# An antibody Fv against a STAS domain-containing protein

An arginine beside a hydrophobic patch marked this site on the STAS domain-containing protein, a largely helical surface that also carried a pair of threonines and several acidic side chains. All structures and effects on binding described here came from computational prediction, and none from laboratory measurement.

Target sequence: MKIEKTLEGKTLTVKLDGRLDTNTTPKVEEELKEILPGVEDLVLDFGDLKYISSAGLRLILSTQKTMNQQGSLVIRNVNDMVMEIFETTGFDDVLTIE

Starting Fv: VH: EVQLLESGGGLVQPGGSLRLSCAASGFTFSSFNMSWVRQAPGKGLEWVSSIRVKNGSTYYADSVKGRFTISRDNSKNTLYLQMNSLRAEDTAVYYCARINLNIFDEENAESVWGQGTTVTVSS VL: QAVLTQPASLSASPGASASLTCTLRSGLNVIDVLIYWYQQKPGSPPQYLLRYLDDSAKQQGSGVPSRFSGSKDASANAGILLISGLQSEDEADYYCMILHRKLLVFGGGTKLTVL

A model of the two together, with the target as the first chain:
């Protein structure tokens, strides 16, 4: 799992490359906790994300709850397979996906 | 108690029309996606149509697209299926179903089915 | 190729276990899919048994005995409904269902006979 972070003003873009599952989610969670304070616009770029499990979905949901208190969250570049996971689990009703 | 009750089935000639209704009770109807599923005599379950809360989007099986229209009236807690240009292969028991797609809504995870209404298309 | 394939029938003895499969077609990956399971007895509507995404995201119906469980076999690309301690009342038709490309898709169903 590679994690790339780009901060431009109050907008943070986090790009995830690999798999977001039980093994990788703890590292991503830790890095988000370090950088999210003060961020108003969070963009999660899924352009190179291959897979997301229920553990990954729970992290995204908790991140959305955090951003509801301090700004916004947008998910971008979701491939067809991950979009299917979002739809099959009702996650597309909770998230802003562009 | 969550309940779904279908009505409006009957005998109709090919090319005819019917409108099915499904009365819902025991839950907040407007908050849930709703579906129609049919079962021809001696056959398996076949999804027919769904209507989603999100944007009121509607979806149809290829076998009914252009002939059937799903709709809902949230003020009456009622789901509808308008069936036009009926064919013999539309003969089935039609079930109203609440199928919750949200994996994190554990309290409403159970799918709920009505008892069905029979549609027979025959000369 | 059908989206979901279930064997047409399965027989097992009382007290044994039955493993009912729901195989996804080539191009779909069972790991990525929320699978629903329904039981249907003659003359009755289908009844919800459970849904299964993974061990951390699954829900069983409130009246469904704990001897029913869901799982997945990734190597077979299949969802699994396991029924342990089979009883005569478990004799029924069993359907899997998924959401695929915004459409609900049912498997063909498995008739379970308890001998």
């Amino acid at each position: 799992m590679k994690i790339e972070k780009t901060l431009e003003g109050k907008t943070l873009t986090v790009k995830l490359d690999g798999r977001l599952d039980t093994n990788t989610t703890p590292k991503v969670e830790e890095e988000l906790k370090e950088i999210l304070p003060g961020v108003e616009d969070l963009v999660l770029d899924f352009g190179d994300l291959k897979y997301i499990s229920s553990a990954g979905l729970r992290l995204i949901l908790s991140t959305q709850k955090t951003m509801n208190q301090q700004g916004s969250l947008v998910i971008r570049n979701v491939n067809d397979m991950v979009m299917e996971i979002f739809e099959t689990t009702g996650f597309d009703d909770v998230l802003t996906i562009e | 108690e969550v309940q779904l009750l279908e009505s409006g089935g009957g005998l109709v000639q090919p090319g005819g029309s019917l409108r099915l209704s499904c009365a819902a009770s025991g839950f907040t109807f407007s908050s849930f996606n709703m579906s129609w599923v049919r079962q021809a005599p001696g056959k398996g379950l076949e999804w027919v149509s769904s209507i989603r809360v999100k944007n009121g989007s509607t979806y149809y099986a290829d076998s009914v697209k252009g002939r059937f229209t799903i709709s809902r009236d949230n003020s009456k807690n009622t789901l509808y299926l308008q069936m036009n240009s009926l064919r013999a292969e539309d003969t089935a028991v039609y079930y109203c179903a609440r199928i919750n797609l949200n994996i994190f809504d554990e309290e409403n995870a159970e799918s709920v089915w009505g008892q069905g209404t029979t549609v027979t298309v025959s000369s | 190729q059908a989206v979901l394939t279930q064997p047409a029938s399965l027989s097992a003895s009382p007290g044994a276990s039955a493993s009912l499969t729901c195989t996804l077609r080539s191009g779909l990956n069972v790991i990525d899919v929320l699978i629903y399971w329904y039981q249907q007895k003659p003359g009755s509507p289908p009844q919800y048994l459970l849904r299964y995404l993974d061990d951390s995201a699954k829900q069983q119906g409130s009246g469904v005995p704990s001897r029913f469980s869901g799982s997945k076999d990734a190597s077979a690309n299949a969802g699994i409904l396991l029924i342990s301690g089979l009883q005569s009342e478990d004799e029924a038709d069993y359907y899997c269902m998924i959401l695929h490309r915004k459409l609900l898709v049912f498997g063909g169903g498995t008739k379970l006979t308890v001998l």

Numbering runs sequentially along each chain and follows no antibody scheme. Binder residues are marked VH or VL, and unmarked residues belong to the target. Each trial was made from, and compared with, the best design up to that point, called the template.

## The threonine pair and its flanks

The bottom line on VH Asn102Gln/Ile103Asn was much poorer predicted binding. In CDR-H3, VH Asn102 had only grazed Thr89 and Gly90, while VH Ile103 lay against Thr89 and hydrogen-bonded to it backbone to backbone. The variant could not be placed reliably, so loss of hydrophobic packing was only a possible cause.

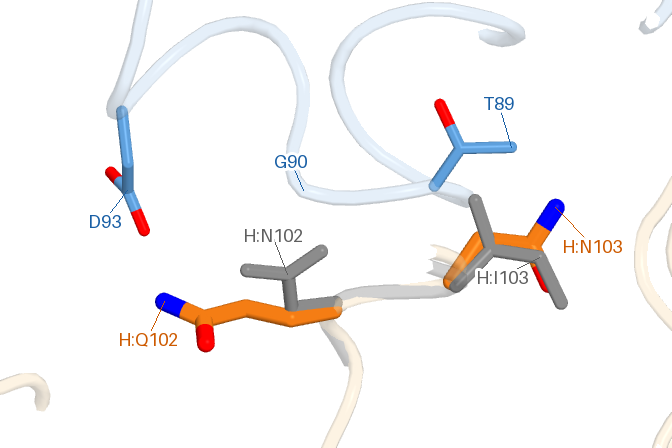
VH Asn102Gln/Ile103Asn is overlaid on the template's pose near Thr89, Gly90 and Asp93, with old side chains gray, new ones orange and target residues blue. In every panel, a dashed line is a polar contact in that particular model; a bond that most other predictions lack is treated as absent in the text.

When VL Leu28Ile/Leu34Asn was applied, predicted binding fell steeply. In CDR-L1, VL Leu28 had scarcely reached Glu84, whereas VL Leu34 held Thr88 through packing and a backbone hydrogen bond. That made the second edit the likelier cause, although no dependable pose emerged.

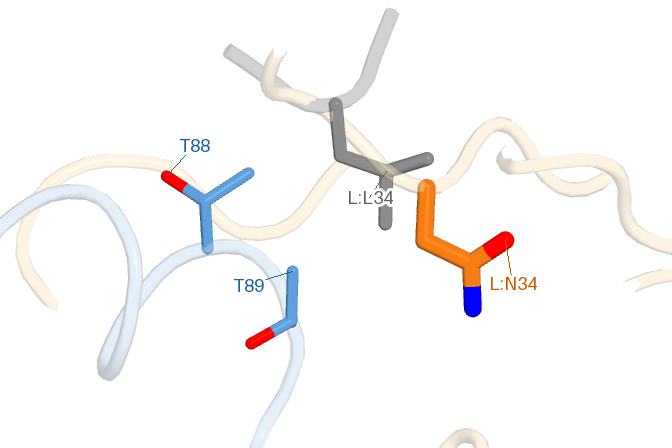
VL Leu34Asn is shown beside Thr88 and Thr89.

The takeaway for VH Lys54Thr/Leu101Phe/Ile103Leu was that modelled binding deteriorated. VH Lys54 in CDR-H2 had bonded to the Asp92 backbone and rested on Asp93, perhaps beyond a threonine's reach. The other edited residues had made backbone bonds with Gly90 and Thr89. The new pose was too uncertain to interpret.

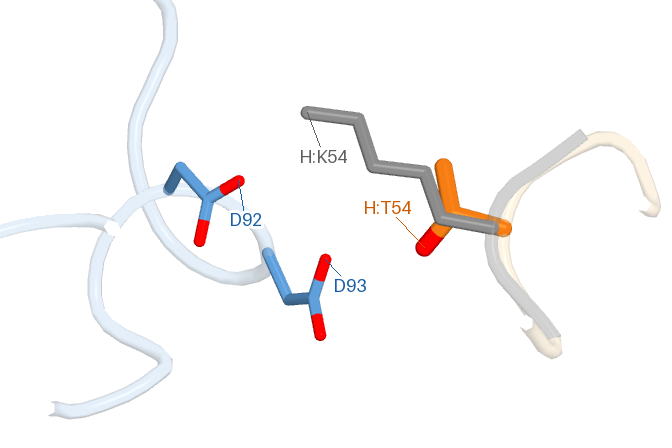
VH Lys54Thr is overlaid on the template's pose near Asp92 and Asp93.

## The helix bearing Ser54 and Arg58

For VH Phe104Gln with VL Asp54His/Leu99Tyr, the bottom line was far weaker computed binding. VH Phe104 had nestled against Leu57, Arg58 and Phe91, VL Asp54 had hydrogen-bonded to Ser54, and VL Leu99 had leaned on Glu87. With all three replaced, the Fv had no trustworthy placement.

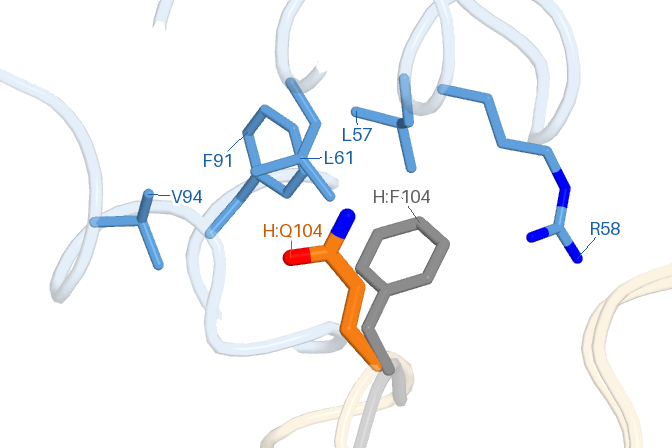
VH Phe104Gln is overlaid on the template's pose among Leu57, Arg58, Leu61, Phe91 and Val94.

With VL Asp54Arg applied alone, predicted binding dropped sharply. This CDR-L2 aspartate had bonded to both the backbone and the side chain of Ser54. No clear pose remained, plausibly because a long, positive arginine cannot accept hydrogen bonds as a compact carboxylate does.

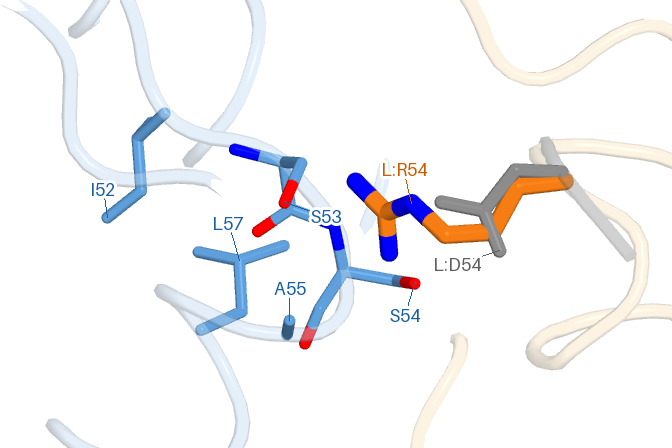
VL Asp54Arg is overlaid on the template's pose near Ile52, Ser53, Ser54, Ala55 and Leu57.

The takeaway for VH Phe104Leu with VL Leu53Met was a large loss in expected binding. VH Phe104 had covered the patch around Phe91, and VL Leu53 had touched Thr89. Both replacements were hydrophobic, suggesting that shape mattered too, but the variant's contacts could not be established.

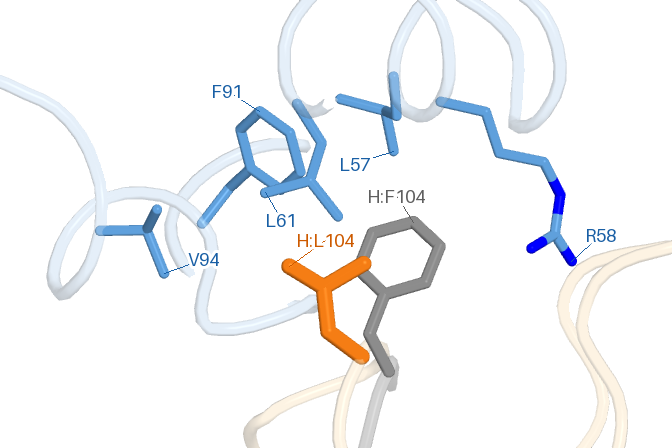
VH Phe104Leu is overlaid on the template's pose among Leu57, Arg58, Leu61 and Phe91.

The bottom line on VL Ser56Glu/Ala57Ile/His100Tyr was much poorer modelled binding. The VL Ser56 backbone had bonded to Arg58, VL Ala57 had brushed Ser54 and Arg58, and VL His100 had bonded to Glu84. The larger side chains may have crowded the interface, though no reliable pose was available to show it.

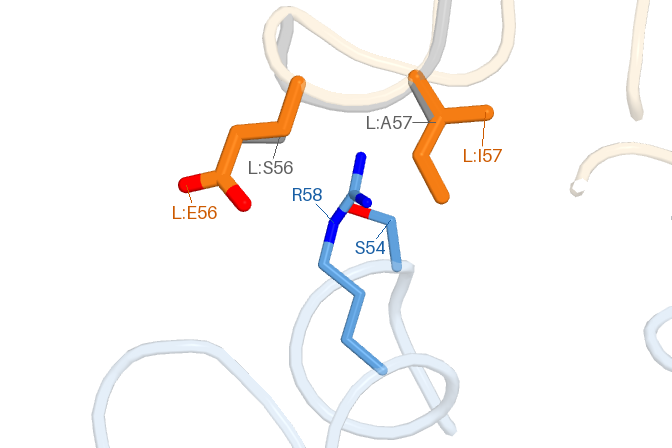
VL Ser56Glu/Ala57Ile is overlaid on the template's pose beside Ser54 and Arg58.

## CDR-H3, CDR-L3 and the centre of the site

When VH Leu101Asn was applied, predicted binding went up. The leucine had offered a backbone bond with Gly90. The asparagine bonded to the Glu87 backbone and settled against Thr88 and Thr89, suggesting that a small amide suited this polar stretch. Elsewhere, VH Arg52 gained a salt bridge with Asp92, and VL Val33 met Glu84. This variant became the template.

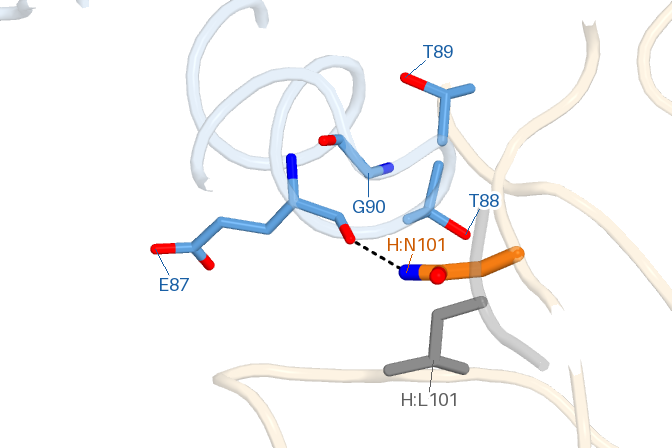
VH Leu101Asn is shown with Glu87, Thr88, Thr89 and Gly90.

The takeaway for VH Asn101Gly/Phe104Trp with VL Asp32Thr was that computed binding declined. VH Trp104 kept the template's contacts with Leu57, Arg58, Leu61 and Phe91, and VL Thr32 kept those with Met81, Glu84 and Ile85. VH Gly101 lost the Glu87 bond and only skimmed the threonines, making it the likeliest, though unproven, cause.

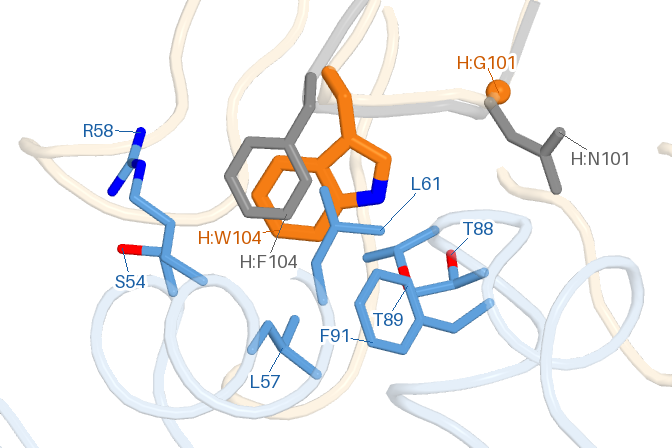
VH Asn101Gly/Phe104Trp is shown with Leu57, Arg58, Leu61, Thr88, Thr89 and Phe91.

For VL Leu99Gln, the bottom line was essentially unaffected predicted binding. This CDR-L3 position traded packing against Thr88 for a bond to the Glu87 backbone. VH Ile103 regained its backbone bond with Thr89, but VH Asn101 slipped off both threonines, so the changes may have cancelled. The edit was not kept.

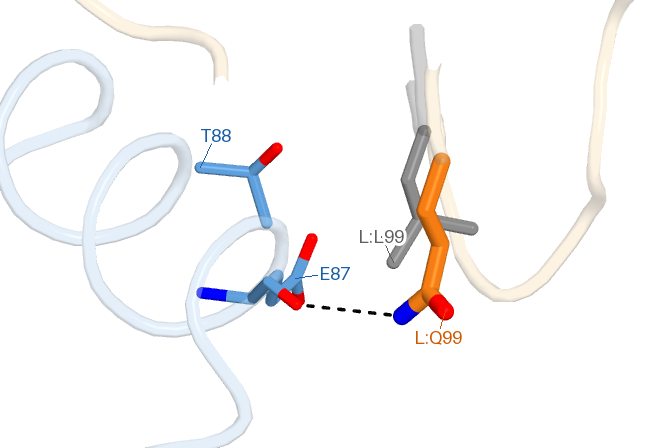
VL Leu99Gln is shown beside Glu87 and Thr88.

With VH Phe104Glu and VL Leu34Gln applied, modelled binding stayed about flat. VH Glu104 left Leu57 but still touched Leu61 and Phe91, and it formed a salt bridge with Arg58. VL Gln34 added a bond to the Thr88 backbone, and VH Ile103 reached Phe91. These gains perhaps offset losing the ring and the bond from VL Asp54 to the Ser54 backbone. The template stood.

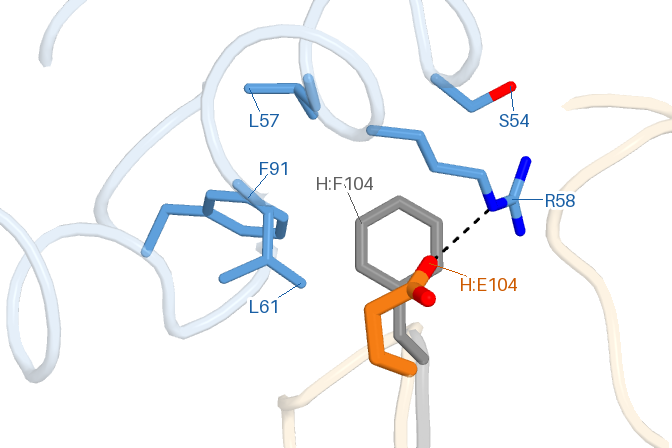
VH Phe104Glu is shown among Ser54, Leu57, Arg58, Leu61 and Phe91.

The takeaway for VH Phe104Gln with VL Ile31Met was that predicted binding deteriorated. VH Gln104 held on to Leu61 alone, and VL Met31 lost the isoleucine's contact with Tyr51. Glutamine has neither a ring's broad face nor a charge to pair with Arg58, which may explain part of the loss.

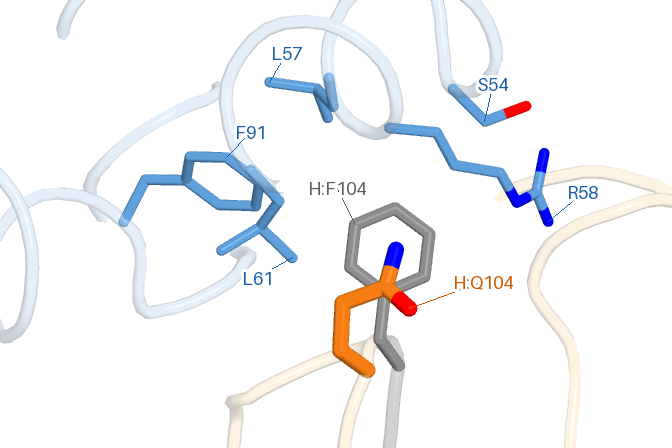
VH Phe104Gln is shown among Ser54, Leu57, Arg58, Leu61 and Phe91.

## The acidic side chains

The bottom line on VH Arg52Ile was little change in computed binding. Salt bridges to Asp92 and Asp93 disappeared, and the isoleucine found no lasting partner. VL Lys102 picked up a salt bridge with Asp93, possibly compensating. The template kept its arginine.

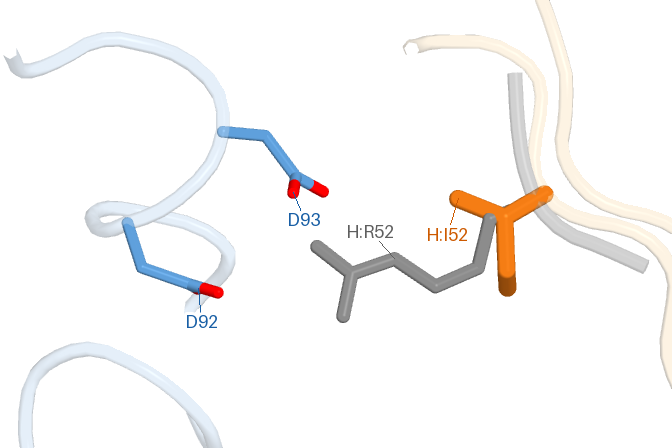
VH Arg52Ile is shown beside Asp92 and Asp93.

When VL His100Arg was applied, expected binding stayed roughly level. A hydrogen bond to Glu84 became a salt bridge, while VL Val33 and VL Leu99 came away from Glu84 and Thr88, respectively. The charge pair apparently brought no net benefit, and the edit was set aside.

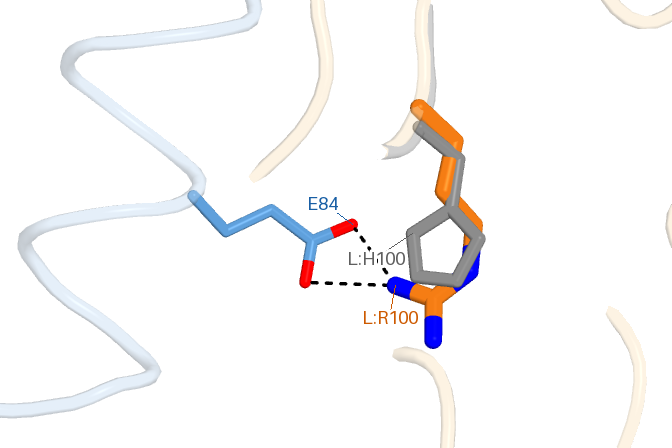
VL His100Arg is shown beside Glu84.

## The surface facing CDR-L1 and CDR-L2

The takeaway for VH Ile103Leu with VL Leu34His/Ser56Tyr was a steep fall in predicted binding. VL His34 and VL Tyr56 lost the backbone bonds to Thr88 and Arg58, and VH Leu103 bonded to Thr89 without packing against it. VH Asn101 and VH Phe104 also shed packing contacts, as though the new shapes prevented close seating.

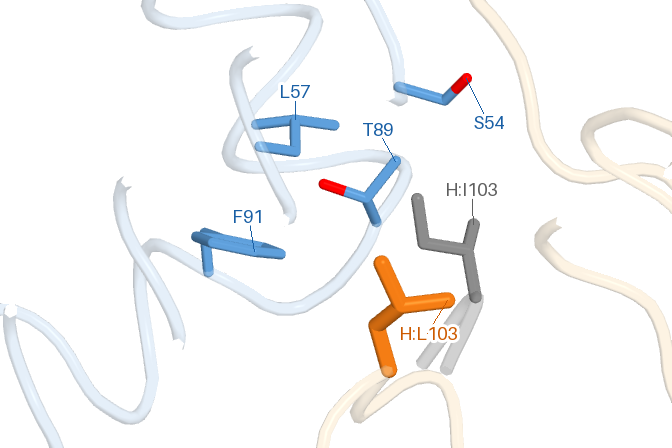
VH Ile103Leu is shown with Ser54, Leu57, Thr89 and Phe91.

For VL Ile31Arg/Asp32Asn, the bottom line was improved modelled binding. VL Asn32 stayed against Met81 and Ile85 while removing a negative charge near Glu84, which may have eased repulsion. VL Arg31 left Tyr51 and sat near the like-charged Arg19, which did not explain a gain. CDR-H3 recovered backbone bonds with Thr89 and Gly90, although VH Asn101 lost its threonine packing. Both edits entered the template.

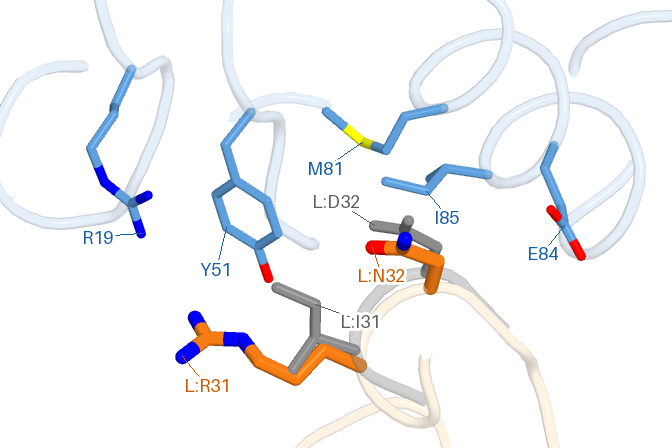
VL Ile31Arg/Asp32Asn is shown with Arg19, Tyr51, Met81, Glu84 and Ile85.

With VL Asn32Ala/Val33Tyr/Leu53Phe applied, predicted binding rose. VL Phe53 reached Ser53 and Ile85 as well as Thr89, VL Tyr33 lay against Glu84 where valine had hardly reached, and VL Ala32 kept Met81 while exchanging Ile85 for Glu84. VL Asn29 met Met81 and the VL Arg101 backbone bonded to Glu84, though some contacts lapsed, including a salt bridge from VL Lys102 to Glu87. The rings plausibly filled spare room, but no edit was tested alone. All three were kept.

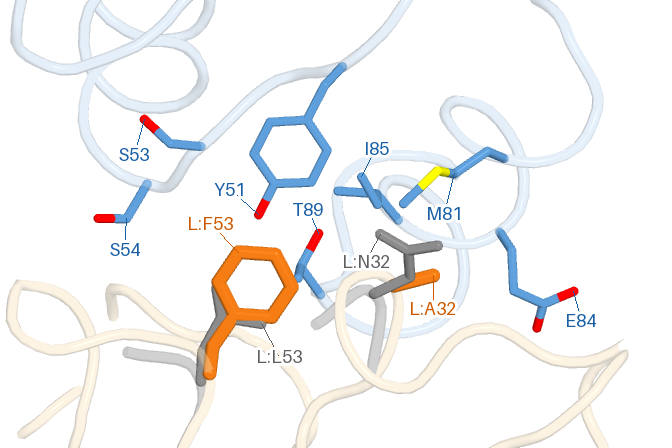
VL Asn32Ala/Leu53Phe is shown with Ser53, Met81, Glu84, Ile85 and Thr89.

## The whole interface

The best design of the series carried VH Leu101Asn and VL Ile31Arg/Asp32Ala/Val33Tyr/Leu53Phe. It was confidently placed on the target and predicted to bind far better than the starting Fv.

Final Fv: VH: EVQLLESGGGLVQPGGSLRLSCAASGFTFSSFNMSWVRQAPGKGLEWVSSIRVKNGSTYYADSVKGRFTISRDNSKNTLYLQMNSLRAEDTAVYYCARINNNIFDEENAESVWGQGTTVTVSS VL: QAVLTQPASLSASPGASASLTCTLRSGLNVRAYLIYWYQQKPGSPPQYLLRYFDDSAKQQGSGVPSRFSGSKDASANAGILLISGLQSEDEADYYCMILHRKLLVFGGGTKLTVL

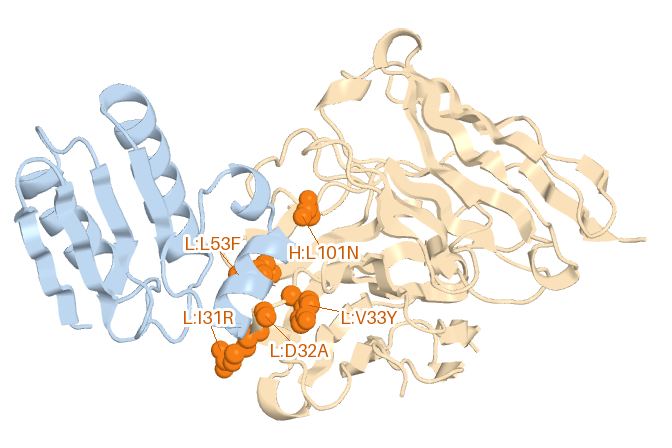
The final complex is shown with the target pale blue, the binder pale orange and side chains that differ from the start as orange spheres.

The predictions favored a binder that hydrogen-bonded to the target's backbone and packed closely around those bonds. Single edits gave the clearest evidence, supporting a small amide at VH 101 for Glu87 and aspartate over arginine at VL 54 for Ser54.

Combined edits pointed less firmly to isoleucine at VH 103 against Thr89, aromatic rings at VL 33 and VL 53, and alanine or asparagine at VL 32. They also favored phenylalanine at VH 104 against Leu57, Arg58 and Phe91, although glutamate was tolerated there alongside VL Gln34. Removing salt bridges at VH 52 or adding one at VL 100 mattered little.

Beyond arginine at VL 54, the choices to avoid were those seen in combinations with weaker predicted binding: replacing VH Ile103, putting glutamine or leucine at VH 104, and placing rings at VL 34 or VL 56, where the binder's backbone bonded to Thr88 and Arg58.